Engineer: The target is a serine hydrolase family protein from the Parcubacteria group: MKKRVFIIHGWGGSPEGGCLPWLKSKLEKNNFEVIAPQMPNTEEPKIREWVPHLSKLVGSVDENTFFVGHSIGCQAIMRYLEKTGGKTGGALYLAGWFVLENLPEEEIEIAREWTETPIDLEKVKDATKNHVLIISDNDPFGGFEKNKEMFSRLGAKIIILPGAEHIEDRQLPVALEEILRIAH

The starting nanobody, numbered sequentially along its chain, is: EVQLVESGGGLVQPGGSLRLSCAASGFTFSGKLFIGWVRRAPGKGEELVARIYLFNSQTYYADSVKGRFTISADISKNTAYLQMNSLRVEDTAVYYCARYHRFGFVEDGNAIWGQGTLVTVSS

The predicted pose of the binder on its target:
Amino acid sequence: MKKRVFIIHGWGGSPEGGCLPWLKSKLEKNNFEVIAPQMPNTEEPKIREWVPHLSKLVGSVDENTFFVGHSIGCQAIMRYLEKTGGKTGGALYLAGWFVLENLPEEEIEIAREWTETPIDLEKVKDATKNHVLIISDNDPFGGFEKNKEMFSRLGAKIIILPGAEHIEDRQLPVALEEILRIAH
Amino acid sequence: EVQLVESGGGLVQPGGSLRLSCAASGFTFSGKLFIGWVRRAPGKGEELVARIYLFNSQTYYADSVKGRFTISADISKNTAYLQMNSLRVEDTAVYYCARYHRFGFVEDGNAIWGQGTLVTVSS
Repeated sequence: MKKRVFIIHGWGGSPEGGCLPWLKSKLEKNNFEVIAPQMPNTEEPKIREWVPHLSKLVGSVDENTFFVGHSIGCQAIMRYLEKTGGKTGGALYLAGWFVLENLPEEEIEIAREWTETPIDLEKVKDATKNHVLIISDNDPFGGFEKNKEMFSRLGAKIIILPGAEHIEDRQLPVALEEILRIAH
Repeated sequence: EVQLVESGGGLVQPGGSLRLSCAASGFTFSGKLFIGWVRRAPGKGEELVARIYLFNSQTYYADSVKGRFTISADISKNTAYLQMNSLRVEDTAVYYCARYHRFGFVEDGNAIWGQGTLVTVSS
């Protein structure tokens, strides 16, 4: 069966941002079906819009289904996995977070539901054994140690990219390598 | 219309200094923005040289320029600066100022770019 990867962009973003189009192209050349949707209301992202949207796109989940998220896209994926009840092949989290720091007040208001609505980590962990976090040690939105600790509790493999800020490079070979590894 | 206009480029000898300016019009600098300097040298592609987060003045520098270049911003003047010291031949490039959106900045559609200013470091 052909493997599928869902690529979920970040806040205010699109499927064309950063390394996402590069990664989509590379995965397609490796015989993956890649779905990289434009998420709804990207300037004011909401759990009640993003998670059901992702669930509808995925349909029936199985172990040939993989996920890549960037920033808040990681949150949407984890919340989807928390609710699915099914098994997936794995998830790759680019600049994933549970906490955010260094935000102006208006930004805090928009982010509050994502930072304050709990995620049942045991259910996310049960959805797959293949969780990978790629995180930088100088993300401008802070939380490096706390976010690393939370992803460790999820059972994620943690890859630290020194100096990579919010992981916005146009190419990211380590992300391709990790998806290919977990999907092997 | 939203614009960024770079100035301050030119010809300079190795070891010299230049100060680039990036003036915004059509929008106001605010704490939600990142301002960056990206350079393109012949045959080398794009390199993010420096970036500043206007919320708290947190800065980033490429290893190739760390200790020699300083990014700053004056929010009241809607202007960002790149002070370039101890210039080397390899710093020769067109330097672009860019405004980055806060969260989720990974796409060209959310970035506003200036026209660029040429810096040539040569004897």

Analyst: All structures and binding effects here are predicted by computation rather than measured.

Engineer: Does F34Y+R51F make the nanobody bind the target better?

Analyst: No, it is predicted to bind worse. In the starting design, binder F34 rests against target P140 and F141, while binder R51 forms salt bridges with target E165 and E168. The mutant has no reliable pose, so its contacts are unknown. Removing a positive charge beside two glutamates is a plausible cost, but the two mutations aren't tested separately. The start remains the baseline.

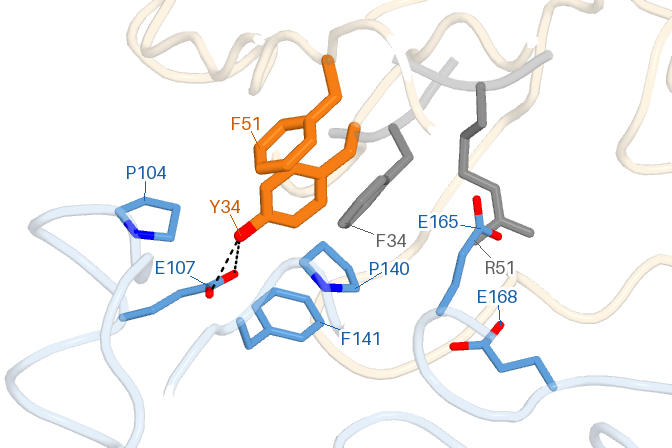
F34Y+R51F near target P140, F141, E165 and E168, with old side chains in gray, new ones in orange and target residues in blue. Here and below, any dashes link polar atoms that lie close in one sampled model; the description keeps to bonds found in a majority of the models.

Engineer: For L33Y, which way does binding move, if at all?

Analyst: Upward: predicted binding improves, and L33Y joins the baseline. Neither leucine nor tyrosine at this CDR1 position touches the target consistently. Elsewhere, binder E107 gains a hydrogen bond to the backbone of target G18, but no direct contact explains the gain.

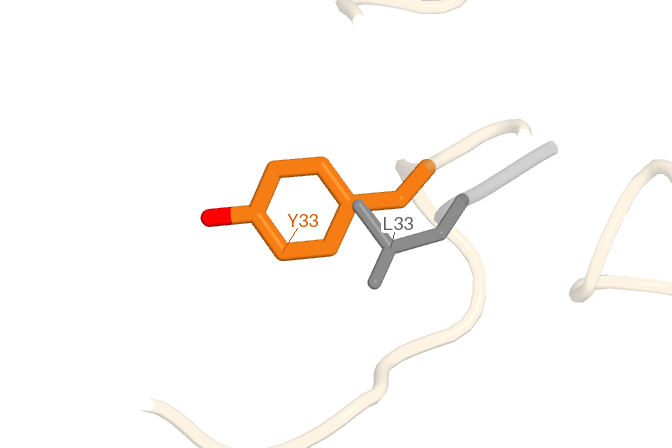
L33Y, with no target residue near enough to be drawn.

Engineer: Tell me whether Q58I raises binding.

Analyst: It doesn't; it lowers predicted binding. Binder Q58 in CDR2 lies against target P140, and isoleucine loses that contact. The hydrogen bond from binder H101 to target E43 also goes. A branched, shorter side chain may fail to reach the proline as glutamine does.

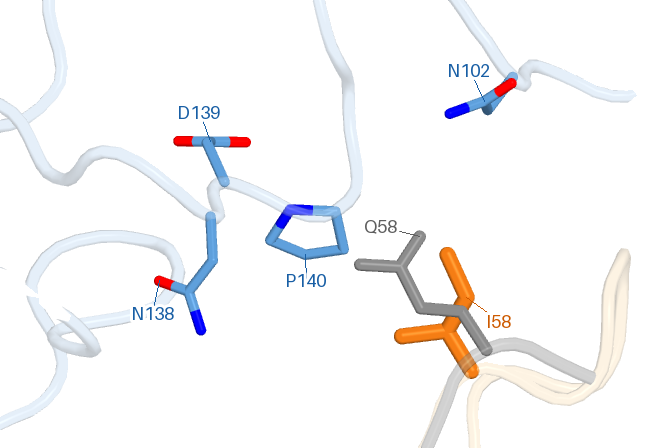
Q58I near target N138, D139 and P140.

Engineer: I'm worried K32R+E107D might wreck binding. Should I be?

Analyst: No, the pair is expected to enhance it, and both are carried forward. In CDR1, binder K32 has a salt bridge to target E106 and touches target E107. Arginine keeps the bridge, packs against target E106 and I110, and reaches target E43 with another salt bridge and a hydrogen bond to its backbone. In CDR3, binder D107 repeats the glutamate's contacts with target G17, G18 and R170.

Binder Y33 and G109 also gain hydrogen bonds, while binder F34 and Y53 lose contacts. Arginine's broad charged group seems suited to this acidic patch, though neither mutation can be credited alone.

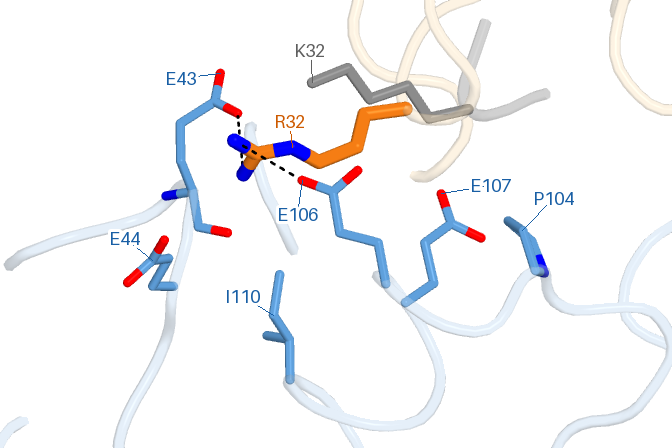
K32R among target E43, E106, E107 and I110.

Engineer: Does R102I make this a better binder?

Analyst: Yes, in the prediction it does, so it enters the baseline. Binder R102 in CDR3 forms a salt bridge with target E107 and touches target F141. Isoleucine keeps only the F141 contact, but binder R32 takes over the bridge, and binder Y53 regains its contacts with target N102 and F141. Binder H101 and D108 lose some hydrogen bonds. A compact hydrophobic group may suit the aromatic neighbor better while another residue handles the charge.

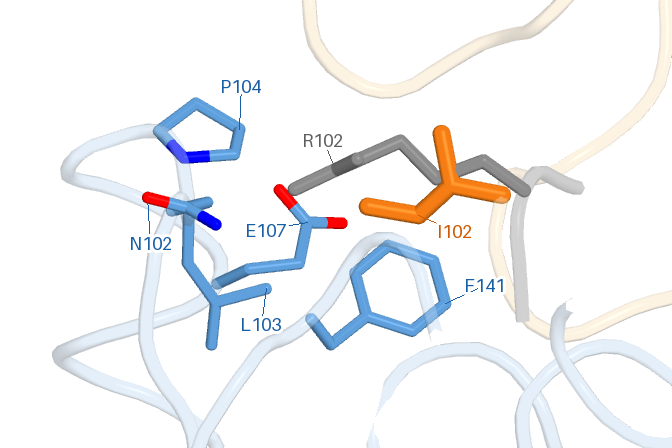
R102I near target P104, E107 and F141.

Engineer: Quick question: does Y53L improve binding?

Analyst: No, modelled binding is worse. Binder Y53 in CDR2 hydrogen-bonds to the backbone of target N102 and leans on target F141, whereas leucine holds no lasting contact. Binder Q58 and Y60 also slip off the target, and gains around target E43 apparently don't compensate. The position seems to need an aromatic ring's reach.

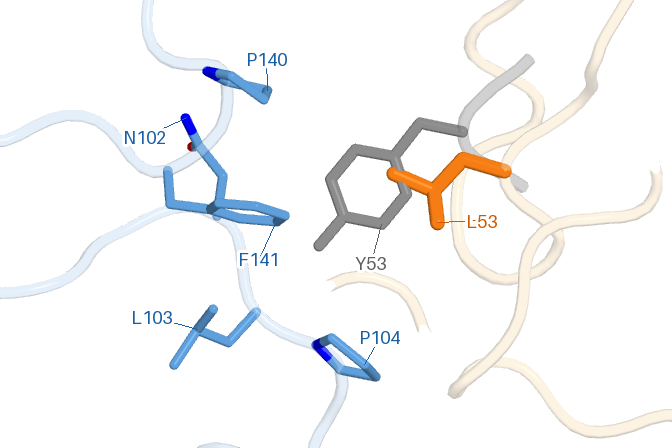
Y53L near target N102, P140 and F141.

Engineer: For D108S, what is the direction of any change?

Analyst: Downward: predicted binding deteriorates sharply. Binder D108 in CDR3 fits against target G13 and S14. Serine preserves the main-chain hydrogen bond to S14 but loses that packing. Aspartate may match this loop in size and polarity, although the contact change looks small for so large a drop.

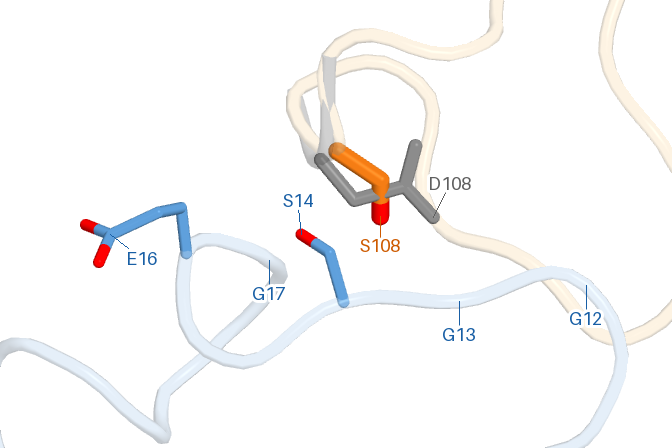
D108S beside target G12, G13 and S14.

Engineer: Say whether R32N+D108N raises binding.

Analyst: It doesn't; computed binding falls a long way. Binder N32 touches and hydrogen-bonds to target E107, but arginine's salt bridges to target E106 and E107 are gone. Binder N108 only grazes target G12 and G13, losing the hold on S14. Both mutations remove a charge, and either or both could be responsible.

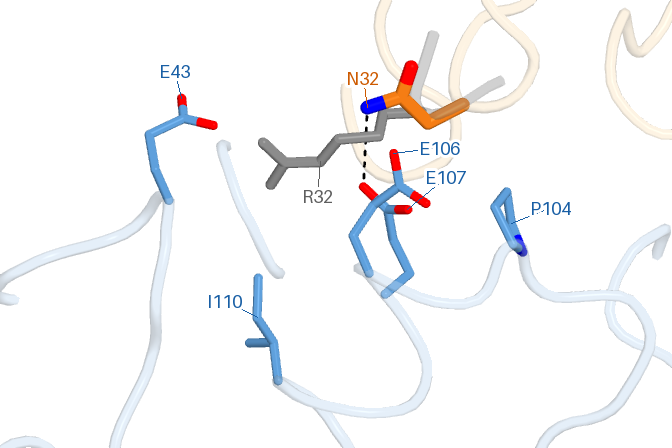
R32N near target E43, E106 and E107.

Engineer: Should I worry that F34A will damage binding?

Analyst: No, it is predicted to enhance it, and this mutant becomes the baseline. By now binder F34 in CDR1 only brushes target F141, and alanine makes no stable contact. Binder R32 and Y33 gain contacts with target E43, and binder Y53 settles against target P140. Some polar contacts go, including the bridge from binder R51 to target E168. Removing an underused ring may let its neighbors fit better.

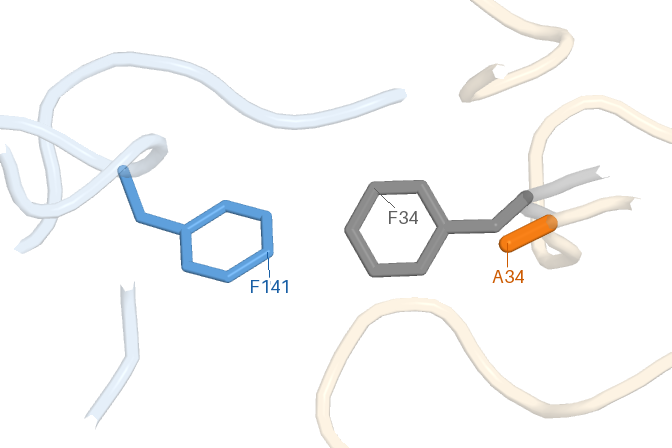
F34A beside target F141.

Engineer: Is the nanobody a better binder with F55Y?

Analyst: No, it is predicted to be about the same, so the baseline keeps F55. Either ring at this CDR2 position covers target N102, L103 and P104. Tyrosine adds a hydrogen bond to the N102 backbone, while binder F103 loses touch with target L100. The shared ring packing is probably what matters.

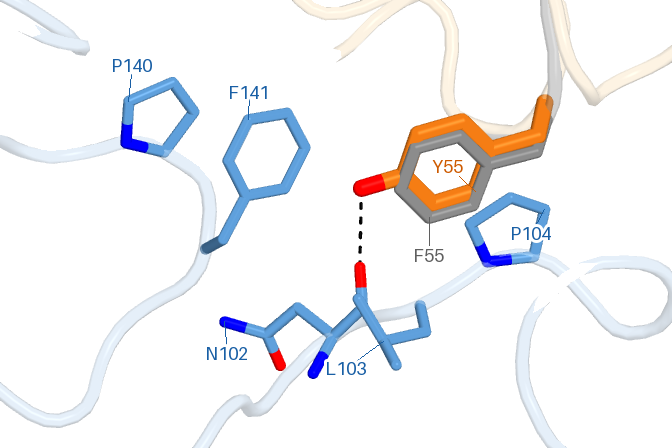
F55Y against target N102, L103 and P104.

Engineer: Does F103N make it bind better?

Analyst: No, it is expected to bind worse. Binder F103 in CDR3 nestles among target W11, L100, L103, F141 and H166. Asparagine retains W11 and F141 and hydrogen-bonds to target E107, but loses the rest. A small polar group probably fills this largely hydrophobic pocket poorly.

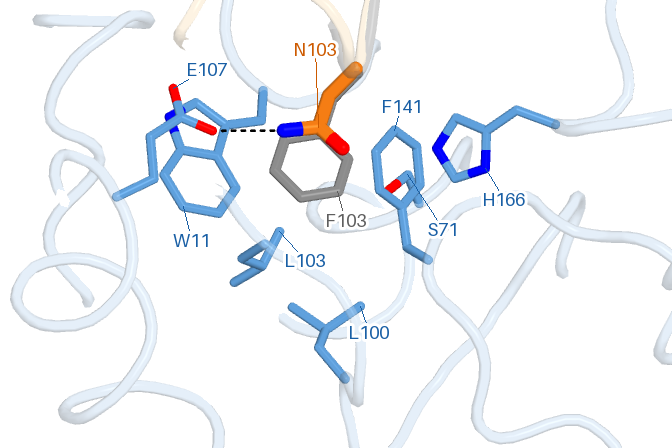
F103N among target W11, L100, L103, F141 and H166.

Engineer: Which direction does binding take with Y53F?

Analyst: Neither: predicted binding holds level, and Y53 stays. Both rings sit against target P140 and F141, so the hydroxyl looks dispensable in this baseline. Together with the leucine result, that points to the ring as the useful part.

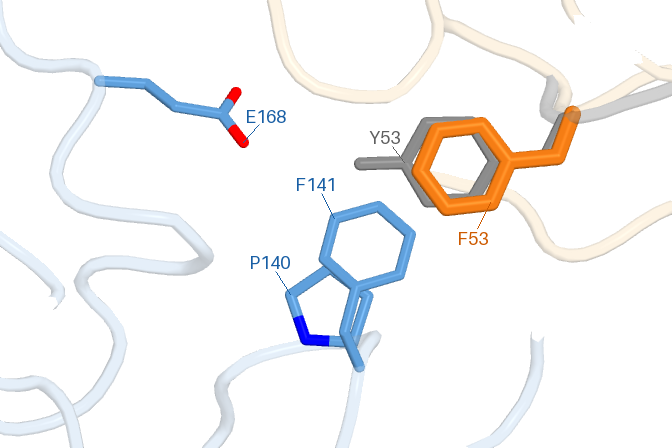
Y53F against target P140 and F141.

Engineer: Tell me whether R99N raises binding.

Analyst: It doesn't; computed binding is flat, and the baseline stands. Neither side chain at this CDR3 position engages the target steadily, which may explain the tolerance. Elsewhere, binder F103 gains contact with target E107, and binder R32 loses its bridge to target E43.

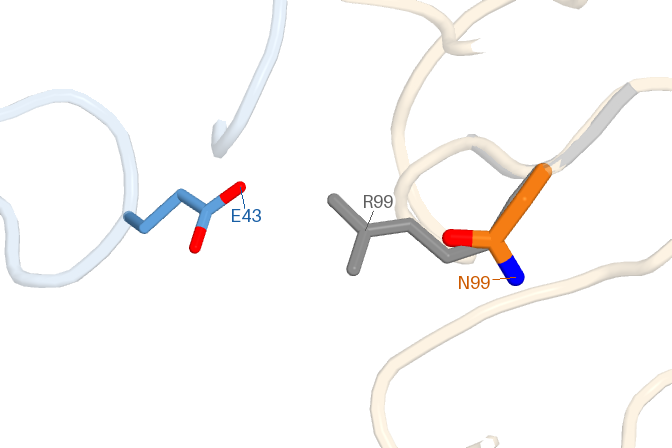
R99N near target E43.

Engineer: I'm concerned D107H+D108H might hurt binding. Should I be?

Analyst: Yes, binding is predicted to worsen. Binder H107 still touches target R170, but a hydrogen bond replaces the salt bridge, and contacts with target G17 and G18 vanish. Binder H108 leaves target G13 and S14 for E16. Bulkier, mostly neutral rings seem a poor substitute for the aspartates along this glycine-rich loop, though each one's share is unknown.

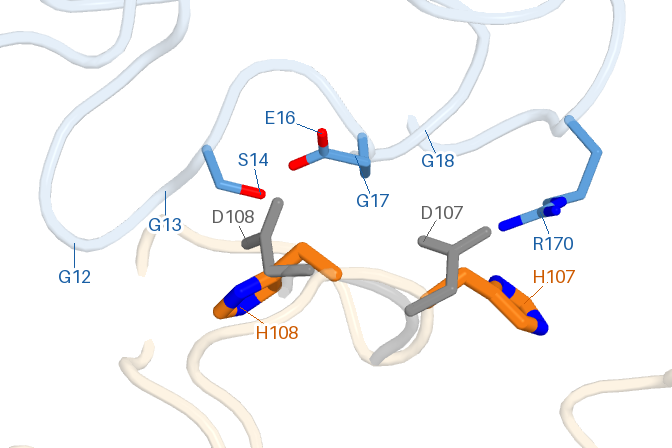
D107H+D108H near target G13, S14, E16, G17, G18 and R170.

Engineer: Does N110Q make this a better binder?

Analyst: No, the prediction is essentially unchanged, so N110 stays. This CDR3 asparagine hydrogen-bonds to the backbone of target G12. The longer glutamine bonds instead to target T42 and the backbone of target G13, while binder R32 loses its bridge to target E43. It looks like an even trade.

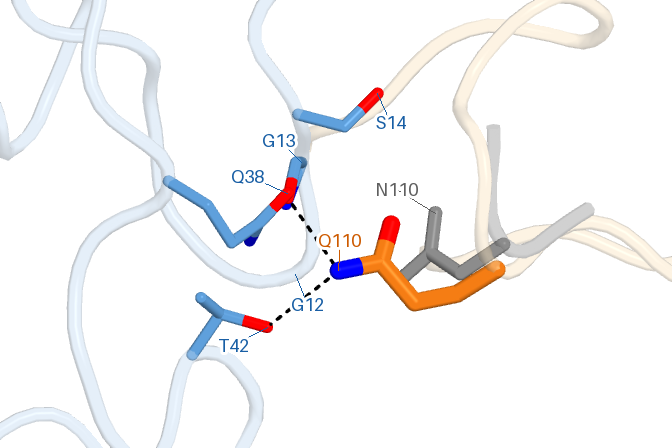
N110Q near target G12, G13 and T42.

Engineer: Quick question: does D108T help binding?

Analyst: No, modelled binding is worse. Threonine still touches target G13 but gives up aspartate's packing and hydrogen bonds with target S14. Neighboring binder G109 loses its bond to S14 too. As with serine, a hydroxyl apparently can't stand in for the carboxylate.

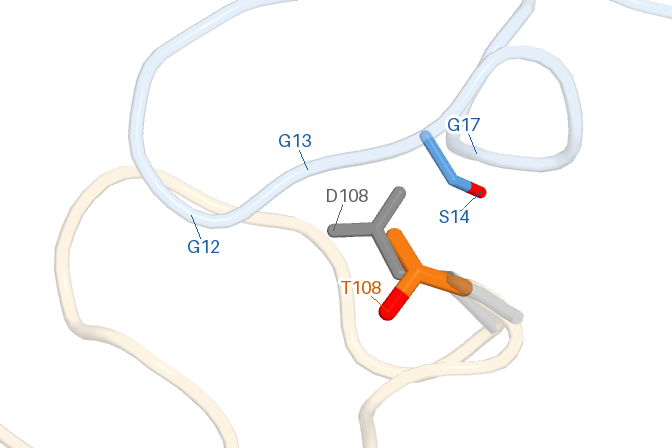
D108T beside target G13 and S14.

Engineer: For Y53D+F55Y, which way does binding go?

Analyst: Downward: predicted binding weakens. Binder D53 loses the ring's contacts with target P140 and F141, and binder R51 loses its bridge to target E165. Binder Y55 makes the same contacts as in the neutral single mutant, so Y53D is the likely cause, putting a short, charged group by a hydrophobic surface.

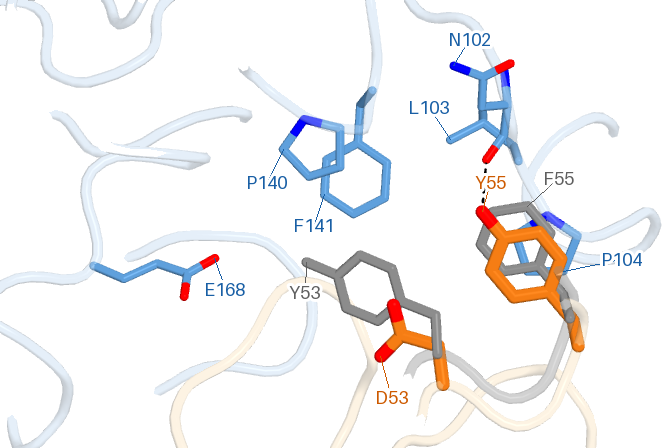
Y53D+F55Y near target N102, L103, P104, P140 and F141.

Engineer: Say whether F55Y+F105G raises binding.

Analyst: It doesn't; it lowers computed binding. Binder F105 in CDR3 spans target G17, G18, H70 and E168, and glycine keeps none of these contacts. Binder D107 and D108 also lose part of their hold on the target loop. Since F55Y alone changes little, F105G is the probable cause, through lost packing and perhaps a floppier CDR3.

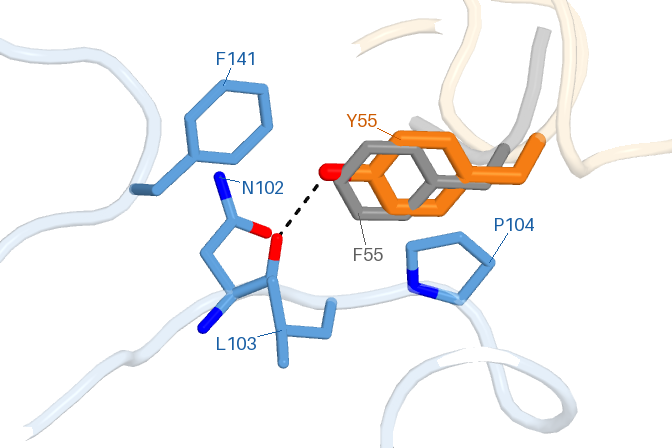
F55Y near target N102, L103, P104 and F141.

Engineer: Which design comes out best overall?

Analyst: The one carrying K32R+L33Y+F34A+R102I+E107D, which has a confidently modelled interface and is predicted to bind far better than the start: EVQLVESGGGLVQPGGSLRLSCAASGFTFSGRYAIGWVRRAPGKGEELVARIYLFNSQTYYADSVKGRFTISADISKNTAYLQMNSLRVEDTAVYYCARYHIFGFVDDGNAIWGQGTLVTVSS

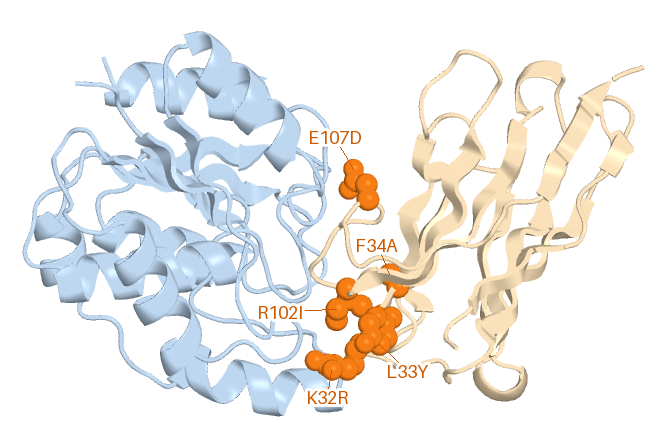
The whole final complex, with the target in pale blue, the binder in pale orange and side chains that differ from the start as orange spheres.

Engineer: What does this target want from a binder?

Analyst: The predictions favor hydrophobic packing flanked by matched charges. That means binder F103 in the pocket around target W11 and F141, F105 against target G17 and H70, hydrophobic I102, and an aromatic ring, either phenylalanine or tyrosine, at binder positions 53 and 55.

For charge, they favor binder R32 facing the acidic patch of target E43, E106 and E107, with tyrosine at 33 and a small residue at 34 beside it. Binder R51 pairs with target E165, and binder D107 with target R170. Binder position 108 is best left as aspartate against target G13 and S14, since every mutant that replaces it fares worse.

Binder positions 99 and 110 tolerate the substitutions tried. The changes to avoid, on these predictions, are stripping the contacting rings, neutralizing the paired charges and swapping binder Q58 for isoleucine.